# Tuning a minibinder against a DUF1579 protein

The starting design is a 93-residue minibinder that lays two helices, a short strand and a tail across the strand-rich surface of its target, a DUF1579 domain-containing protein from Actinomycetes.

Target sequence: MTITDLDVLLGSWELTGRTRKSDHDDVTGELTTTWILNGQLLHLIGSMRIGETEIHSLEVIWPDETTSGFAAHVYSGSGAPLDYHWSRDGDTLIHAGLGMTYTGTISPDGATITGIWQPDPDRPDMAEAEYRATMRRVSP

Starting binder: GEEEKEKMRKKFLKQLERFLKNLEKDLLEYAEKQVQKTKELSEGEKEELRKQYRELIKEVLEEIRKTFEEMIEGMVNSKDGKEAKPFDPEYIF

Here is the predicted structure of the unmutated complex.
């Protein structure tokens, strides 16, 4: 894989979703993915409301190629950056970290990604963090 | 009140500074790796490349700072009693 396999992430997106125990959509947000350092790294800035909690995040995706995907860091103000991972196989997009994995399906036109954050098999303690998330492209 | 808003603003600005410091460290480490990977550069050319990276990194950090400072001001002025965790994400994307 090359970092350009993640070009589908570029642009601005609206996020909607639903936590595991909710009977309605209780997740909303917005995401913007751009190149930084003259096209060397991807960075993603997001704002999200999940239930009553408002979250803002910055993620940098490193171009170092692997056979399994790309390393990423999510930045925190109270600790070391968090280790995350991205990969793509055809229309399937994987984003993983903190004992959770998002498995998303990219629509044929690249304008919708639909999926779910689920706990990793060895992390059942993360079950309460499960949520469905759909991103819809607002601008390229 | 206004005293509570100022306390919150100071807390979030402190977290933002830590956030930016962590990001800067990673970007500078990346830049040095790129300098070392670039073949056949003189020491002067390496130093020029480092300078270019430092300028790019400064621009990225300033843009991110402005974005998050605006966000902090919005959160501080909210009246809804919402829980804000702008720099300790439990969830992302």
């Amino acid at each position: 894989m090359t970092i350009t396999d993640l070009d589908v992430l570029l642009g601005s997106w609206e996020l909607t979703g639903r936590t595991r125990k909710s009977d309605h959509d209780d997740v909303t947000g917005e995401l913007t993915t751009t190149w930084i350092l003259n096209g060397q790294l991807l960075h993603l800035i997001g704002s999200m409301r999940i239930g009553e909690t408002e979250i803002h995040s910055l993620e940098v995706i490193w171009p170092d190629e692997t056979t399994s995907g790309f390393a990423a860091h999510v930045y925190s103000g109270s600790g070391a950056p968090l280790d995350y991972h991205w990969s793509r196989d055809g229309d399937t997009l994987i984003h993983a970290g903190l004992g959770m994995t998002y498995t998303g399906t990219i629509s044929p036109d690249g304008a919708t990604i639909t999926g779910i954050w689920q706990p990793d098999p060895d992390r059942p303690d993360m079950a309460e963090a499960e949520y469905r998330a759909t991103m819809r492209r607002v601008s390229p | 009140g206004e005293e509570e808003k100022e306390k919150m603003r100071k807390k979030f600005l402190k977290q933002l500074e830590r956030f930016l410091k962590n990001l800067e460290k990673d970007l500078l480490e990346y830049a040095e790796k790129q300098v070392q990977k670039t073949k056949e550069l003189s020491e002067g050319e390496k130093e020029e490349l480092r300078k270019q990276y430092r300028e790019l990194i400064k621009e990225v950090l300033e843009e991110i700072r402005k974005t998050f400072e605006e966000m902090i001001e919005g959160m501080v002025n909210s009246k809804d009693g919402k829980e804000a965790k702008p720099f300790d994400p439990e969830y992302i994307f």

The binder's first helix reaches target Y75 and Q40, while its second crosses target I36, I45 and L58. Its strand pairs with the backbone of target E54, and its tail lies against target W117 and Y131. All structures and outcomes here are computed, and none has been confirmed by experiment.

Each candidate is made from, and compared with, the template, meaning the best design so far. Substitutions are always in the binder, and target residues are labelled as such.

## Y30L and E83V

Q: In the first helix, Y30 touches target L37 and L41 and hydrogen-bonds to target Q40. On the strand, E83 pairs with target E54. What do leucine and valine do in their places?

A: The candidate ranks far lower. It has no reliable pose, so its contacts are unknown. Losing tyrosine's ring and hydroxyl is a plausible cause, but the substitutions are not separated.

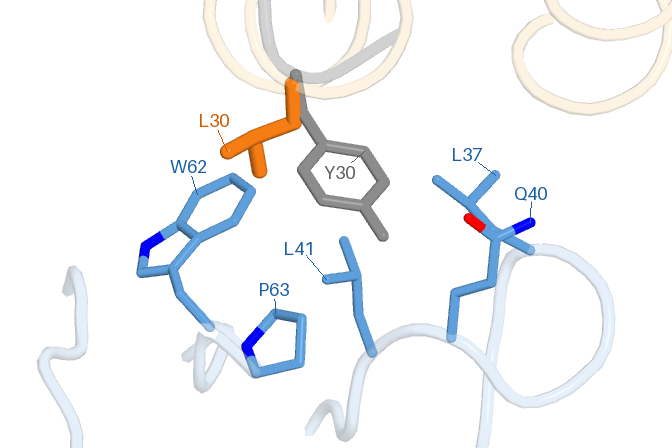
Y30L overlaid on the template's pose near target L37, Q40 and L41, with the old side chain gray, the new one orange and target residues blue. Dashes in these pictures mark polar contacts in a single prediction; the text follows the consensus of the predictions, so the two can differ.

## L27E and A84Y

Q: L27 in the first helix grazes target I36, L37 and L41, and A84 on the strand brushes target E54. How do glutamate and tyrosine fare?

A: Predicted binding is far weaker, and the binder's placement is uncertain. Burying a charge beside hydrophobic residues may be costly, though A84Y could contribute.

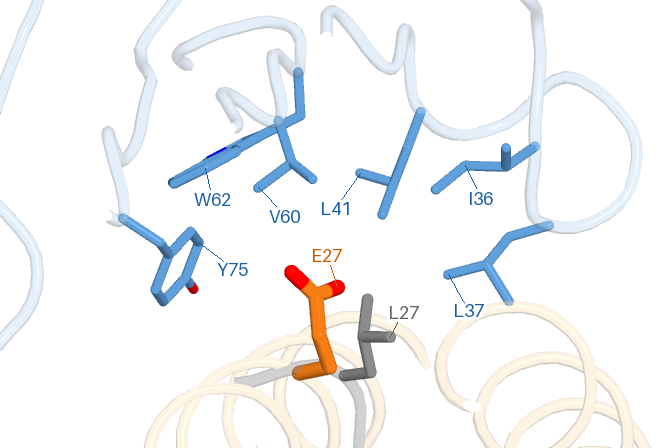
L27E near target I36, L37 and L41.

## L56F and F87Y

Q: L56 in the second helix rests on target L37 and N38, while F87 in the tail skims target S76 and G77. What happens when both grow?

A: This is a much poorer predicted binder, with no dependable pose. Crowding at either site is possible, but no contacts are available to show it.

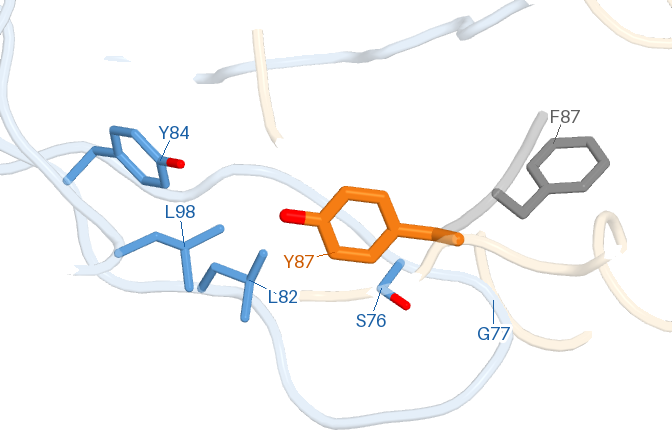
F87Y overlaid on the template's pose near target S76 and G77.

## K82W

Q: K82, in the loop before the strand, lies against target R49, another positive residue. What does neutral tryptophan do?

A: The ranking is about the same. W82 touches target R49, G51 and E52, suggesting that neither charge relief nor broader contact matters much here.

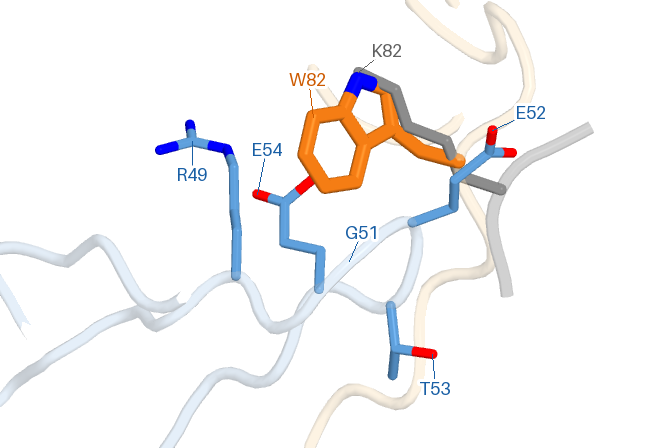
K82W near target R49, G51 and E52.

## V60M

Q: V60 in the second helix sits against target I36. How does the longer methionine compare?

A: The candidate is predicted to bind far more weakly. M60 still meets target I36, and binder F68 gains contact with target L58, so the contacts do not explain the drop. The space may suit only a compact side chain.

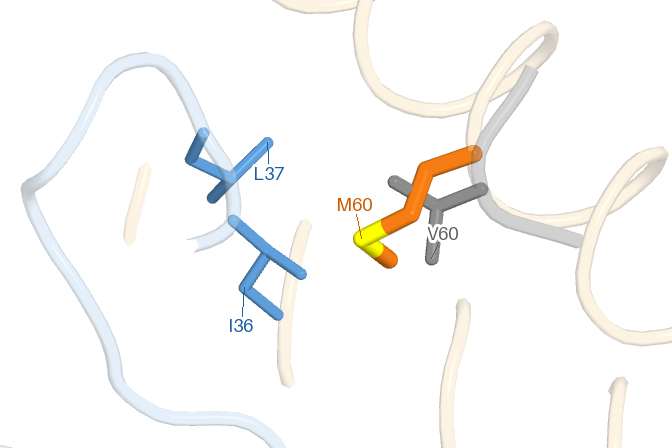
V60M near target I36 and L37.

## E83L

Q: E83 on the strand shares a backbone hydrogen bond with target E54. What follows from leucine?

A: Predicted binding hardly changes, although L83 keeps no persistent target contact. This tolerance points toward Y30L as the trouble in the first candidate, though valine was never tried alone.

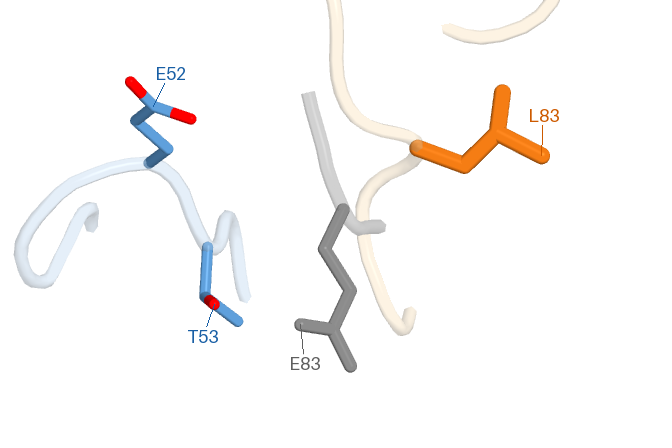
E83L near target E52 and T53.

## I64T

Q: I64 in the second helix leans on target L58. What about the smaller, polar threonine?

A: This candidate ranks higher and becomes the template. T64 hydrogen-bonds to target H43, while binder N22, T67 and F68 gain contacts with target Y75, I45 and H56, respectively. The hydroxyl probably suits the histidine, and reduced bulk may let the helices settle.

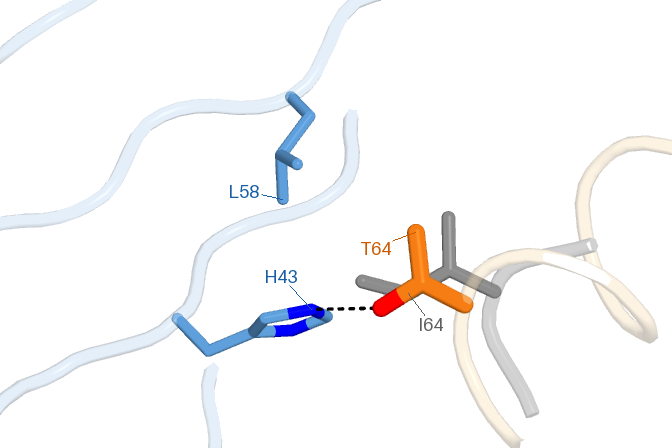
I64T near target H43 and L58.

## R18H and F19V

Q: In the first helix, R18 touches target G77 and bonds to its backbone, while F19 contacts target L58 and Y75. How do histidine and valine compare?

A: Predicted binding is stronger, and both substitutions carry forward. H18 lies along target G77, S78 and G79, hydrogen-bonding to the last one's backbone. V19 keeps target Y75, but both it and binder L23 lose target L58. Shorter side chains may fit this loop region better, though neither can be credited alone.

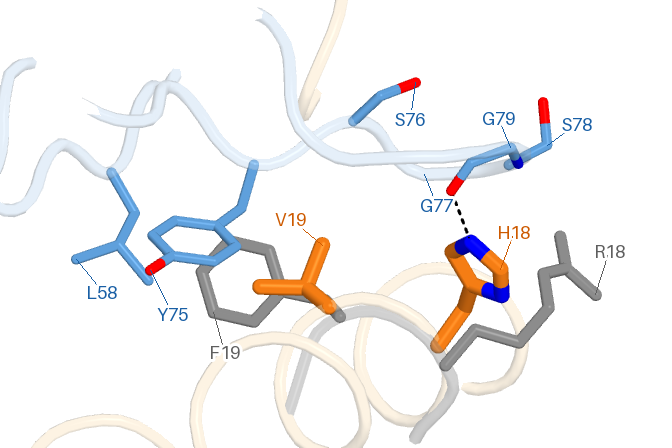
R18H and F19V near target Y75, G77, S78 and G79.

## P89Y

Q: P89 in the tail touches target L82, and its backbone bonds to target Y84. What does tyrosine change?

A: The candidate ranks about level, so the template stays. Y89 contacts target I55, S57, V74 and L82 and bonds to the backbones of target H56 and Y75. Losing proline's rigidity and original bond may offset these additions.

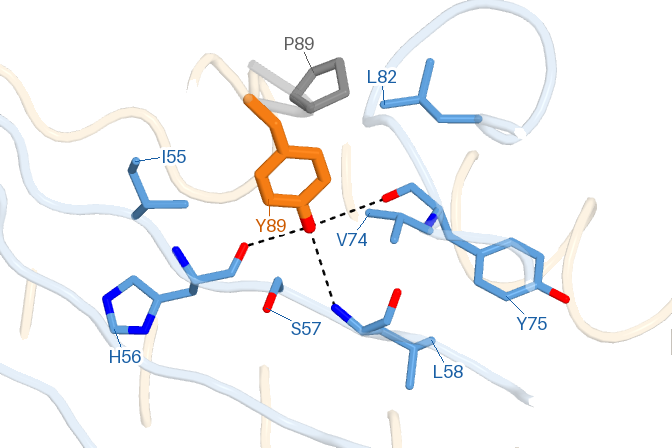
P89Y near target I55, H56, Y75 and L82.

## E55K

Q: E55 in the second helix has no lasting contact with the target. Does reversing its charge matter?

A: Predicted binding is essentially unchanged. K55 also finds no steady partner, which probably explains the indifference.

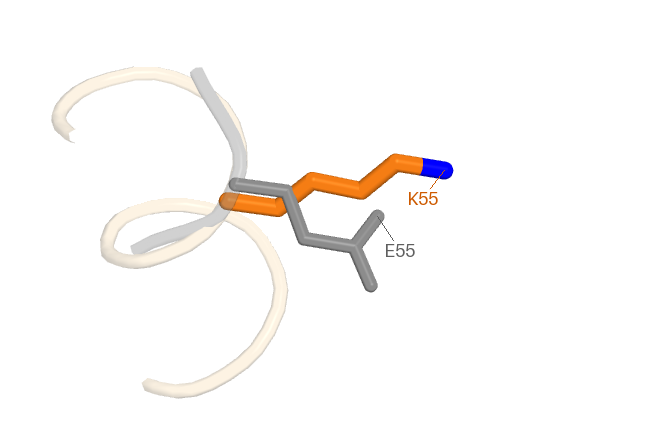
E55K, with no target residue near enough to draw.

## Y53T and I92R

Q: Y53 in the second helix hydrogen-bonds to target Q40. I92 in the tail touches target V74, Y84 and W117, and its backbone bonds to target Y131. What do threonine and arginine bring?

A: The pair ranks much like the template and is not kept. Binder T53 loses target Q40. R92 retains the backbone bond, contacts target Y84, M100 and W117, and bonds to the backbones of target G97 and L98. Gain and loss may cancel, or both may be small.

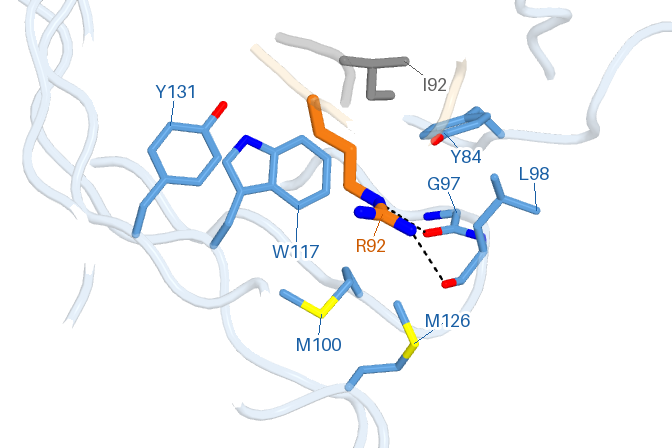
I92R near target G97, L98, M100 and W117.

## A84K and P86L

Q: On the strand, A84 only grazes target E54, and P86 lightly meets target E54 and H56. How do lysine and leucine fare?

A: The result is a better predicted binder and the new template. K84 forms a salt bridge with target E54, and L86 rests on target H56. Charge pairing and fuller packing probably secure the strand, and replacing proline frees a backbone NH, but each substitution's share is unknown.

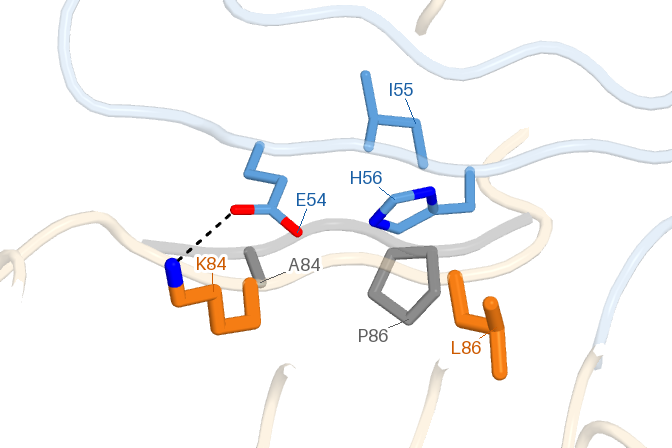
A84K and P86L near target E54, I55 and H56.

## M71K and K82T

Q: M71 in the second helix contacts target H56. Loop residue K82 touches target E52 and bonds to the backbone of target G51. What comes of lysine and threonine?

A: Predicted binding holds steady, and the template stays. K71 keeps target H56 and hydrogen-bonds to target S47, while T82 touches target R49 and E52. Lysine's long carbon chain may stand in for methionine.

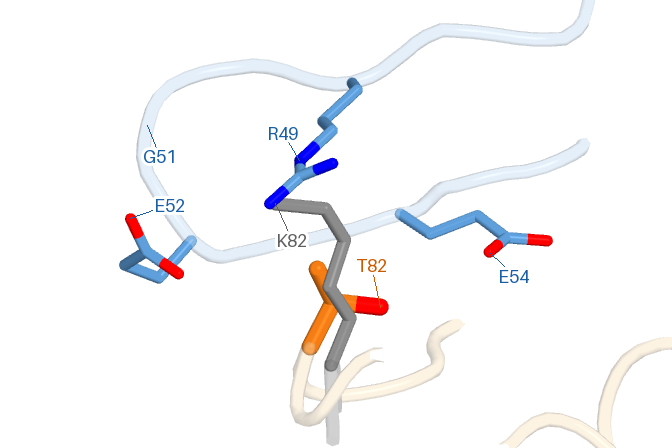
K82T near target R49, G51 and E52.

## L86S

Q: L86 on the strand lies against target H56. What happens with serine?

A: The candidate ranks lower. S86 makes backbone hydrogen bonds with target E54 and H56 but loses leucine's packing, and binder K82 lets go of target G51 and E52. Backbone pairing apparently cannot replace nonpolar cover over the histidine.

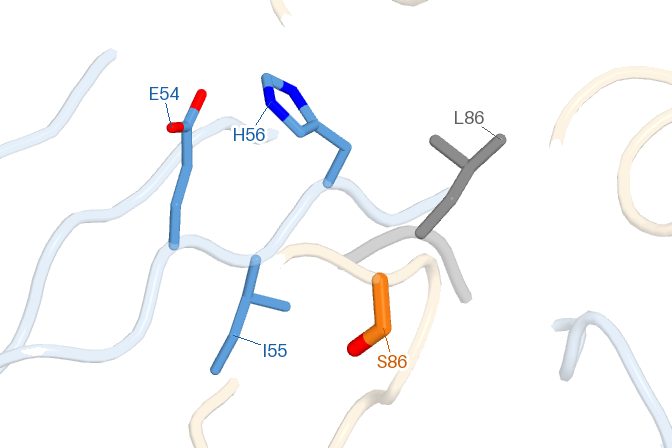
L86S near target E54 and H56.

## K82R and E83R

Q: Where loop meets strand, K82 contacts target G51 and E52, and E83 pairs with the backbones of target E52 and E54. What if both become arginine?

A: The ranking scarcely moves, and neither is kept. R82 spreads over target E52, T53 and E54 but also meets the like-charged target R49. R83 preserves the backbone pairing, which probably depends little on the side chain.

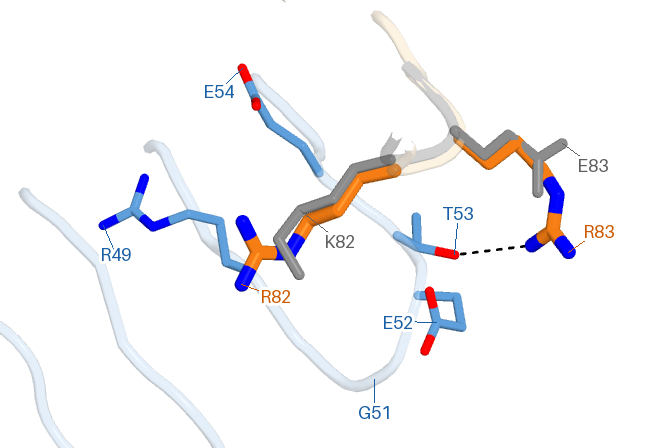
K82R and E83R near target R49, E52 and E54.

## M71R and I92G

Q: M71 in the second helix meets target H56. I92 in the tail touches target M100 and W117, and its backbone bonds to target Y131. How do arginine and glycine compare?

A: This is a comparable predicted binder, so the template stays. R71 hydrogen-bonds to target H56 and the backbone of target G46, while G92 keeps only its backbone bond. Either isoleucine's packing is dispensable or gains elsewhere may compensate.

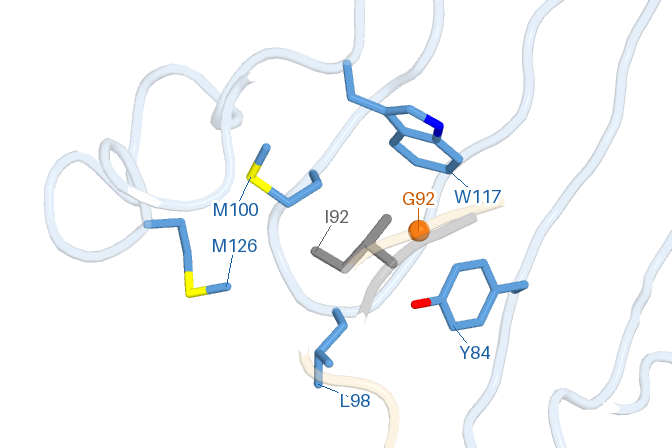
I92G near target M100 and W117.

## The design with R18H, F19V, I64T, A84K and P86L

The best design overall is the template formed when A84K and P86L join I64T, R18H and F19V. It is predicted to bind far more tightly than the start.

Final binder: GEEEKEKMRKKFLKQLEHVLKNLEKDLLEYAEKQVQKTKELSEGEKEELRKQYRELIKEVLEETRKTFEEMIEGMVNSKDGKEKKLFDPEYIF

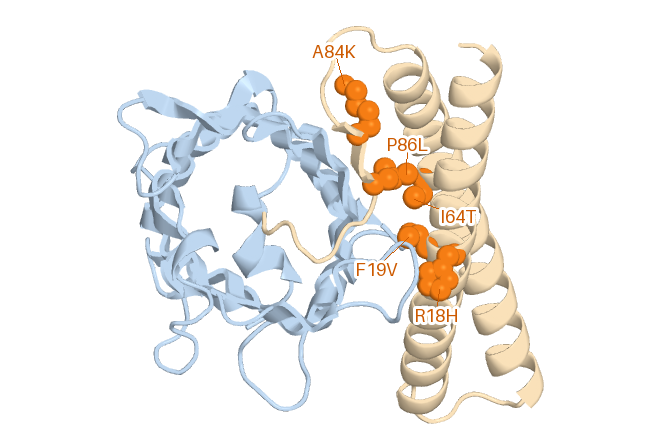
The final complex, with the target pale blue, the binder pale orange and side chains that differ from the start as orange spheres.

## What this target wants from a binder

In the first helix, the predictions favor H18 together with V19 beside target Y75 to G79, and probably aromatic Y30 against target L37, Q40 and L41. Binder D26, never varied, hydrogen-bonds to target H73 and Y75. In the second helix, they favor compact V60 on target I36 and small, polar T64 facing target H43.

Along the strand, they favor backbone pairing, with positive K84 beside target E54 and nonpolar L86 on target H56. The tail's aromatic Y91 and F93, also never varied, cover target M48 and I55. Binder positions 55, 82, 83 and 89 tolerate change, as do 53, 71 and 92 in the pairs tried, but extra contacts there bring no clear predicted gain.

The predictions argue against methionine at binder position 60 and serine at 86. Less certainly, since the evidence comes from pairs, they disfavor a negative charge at 27, losing tyrosine at 30, and added bulk at 56 and 87.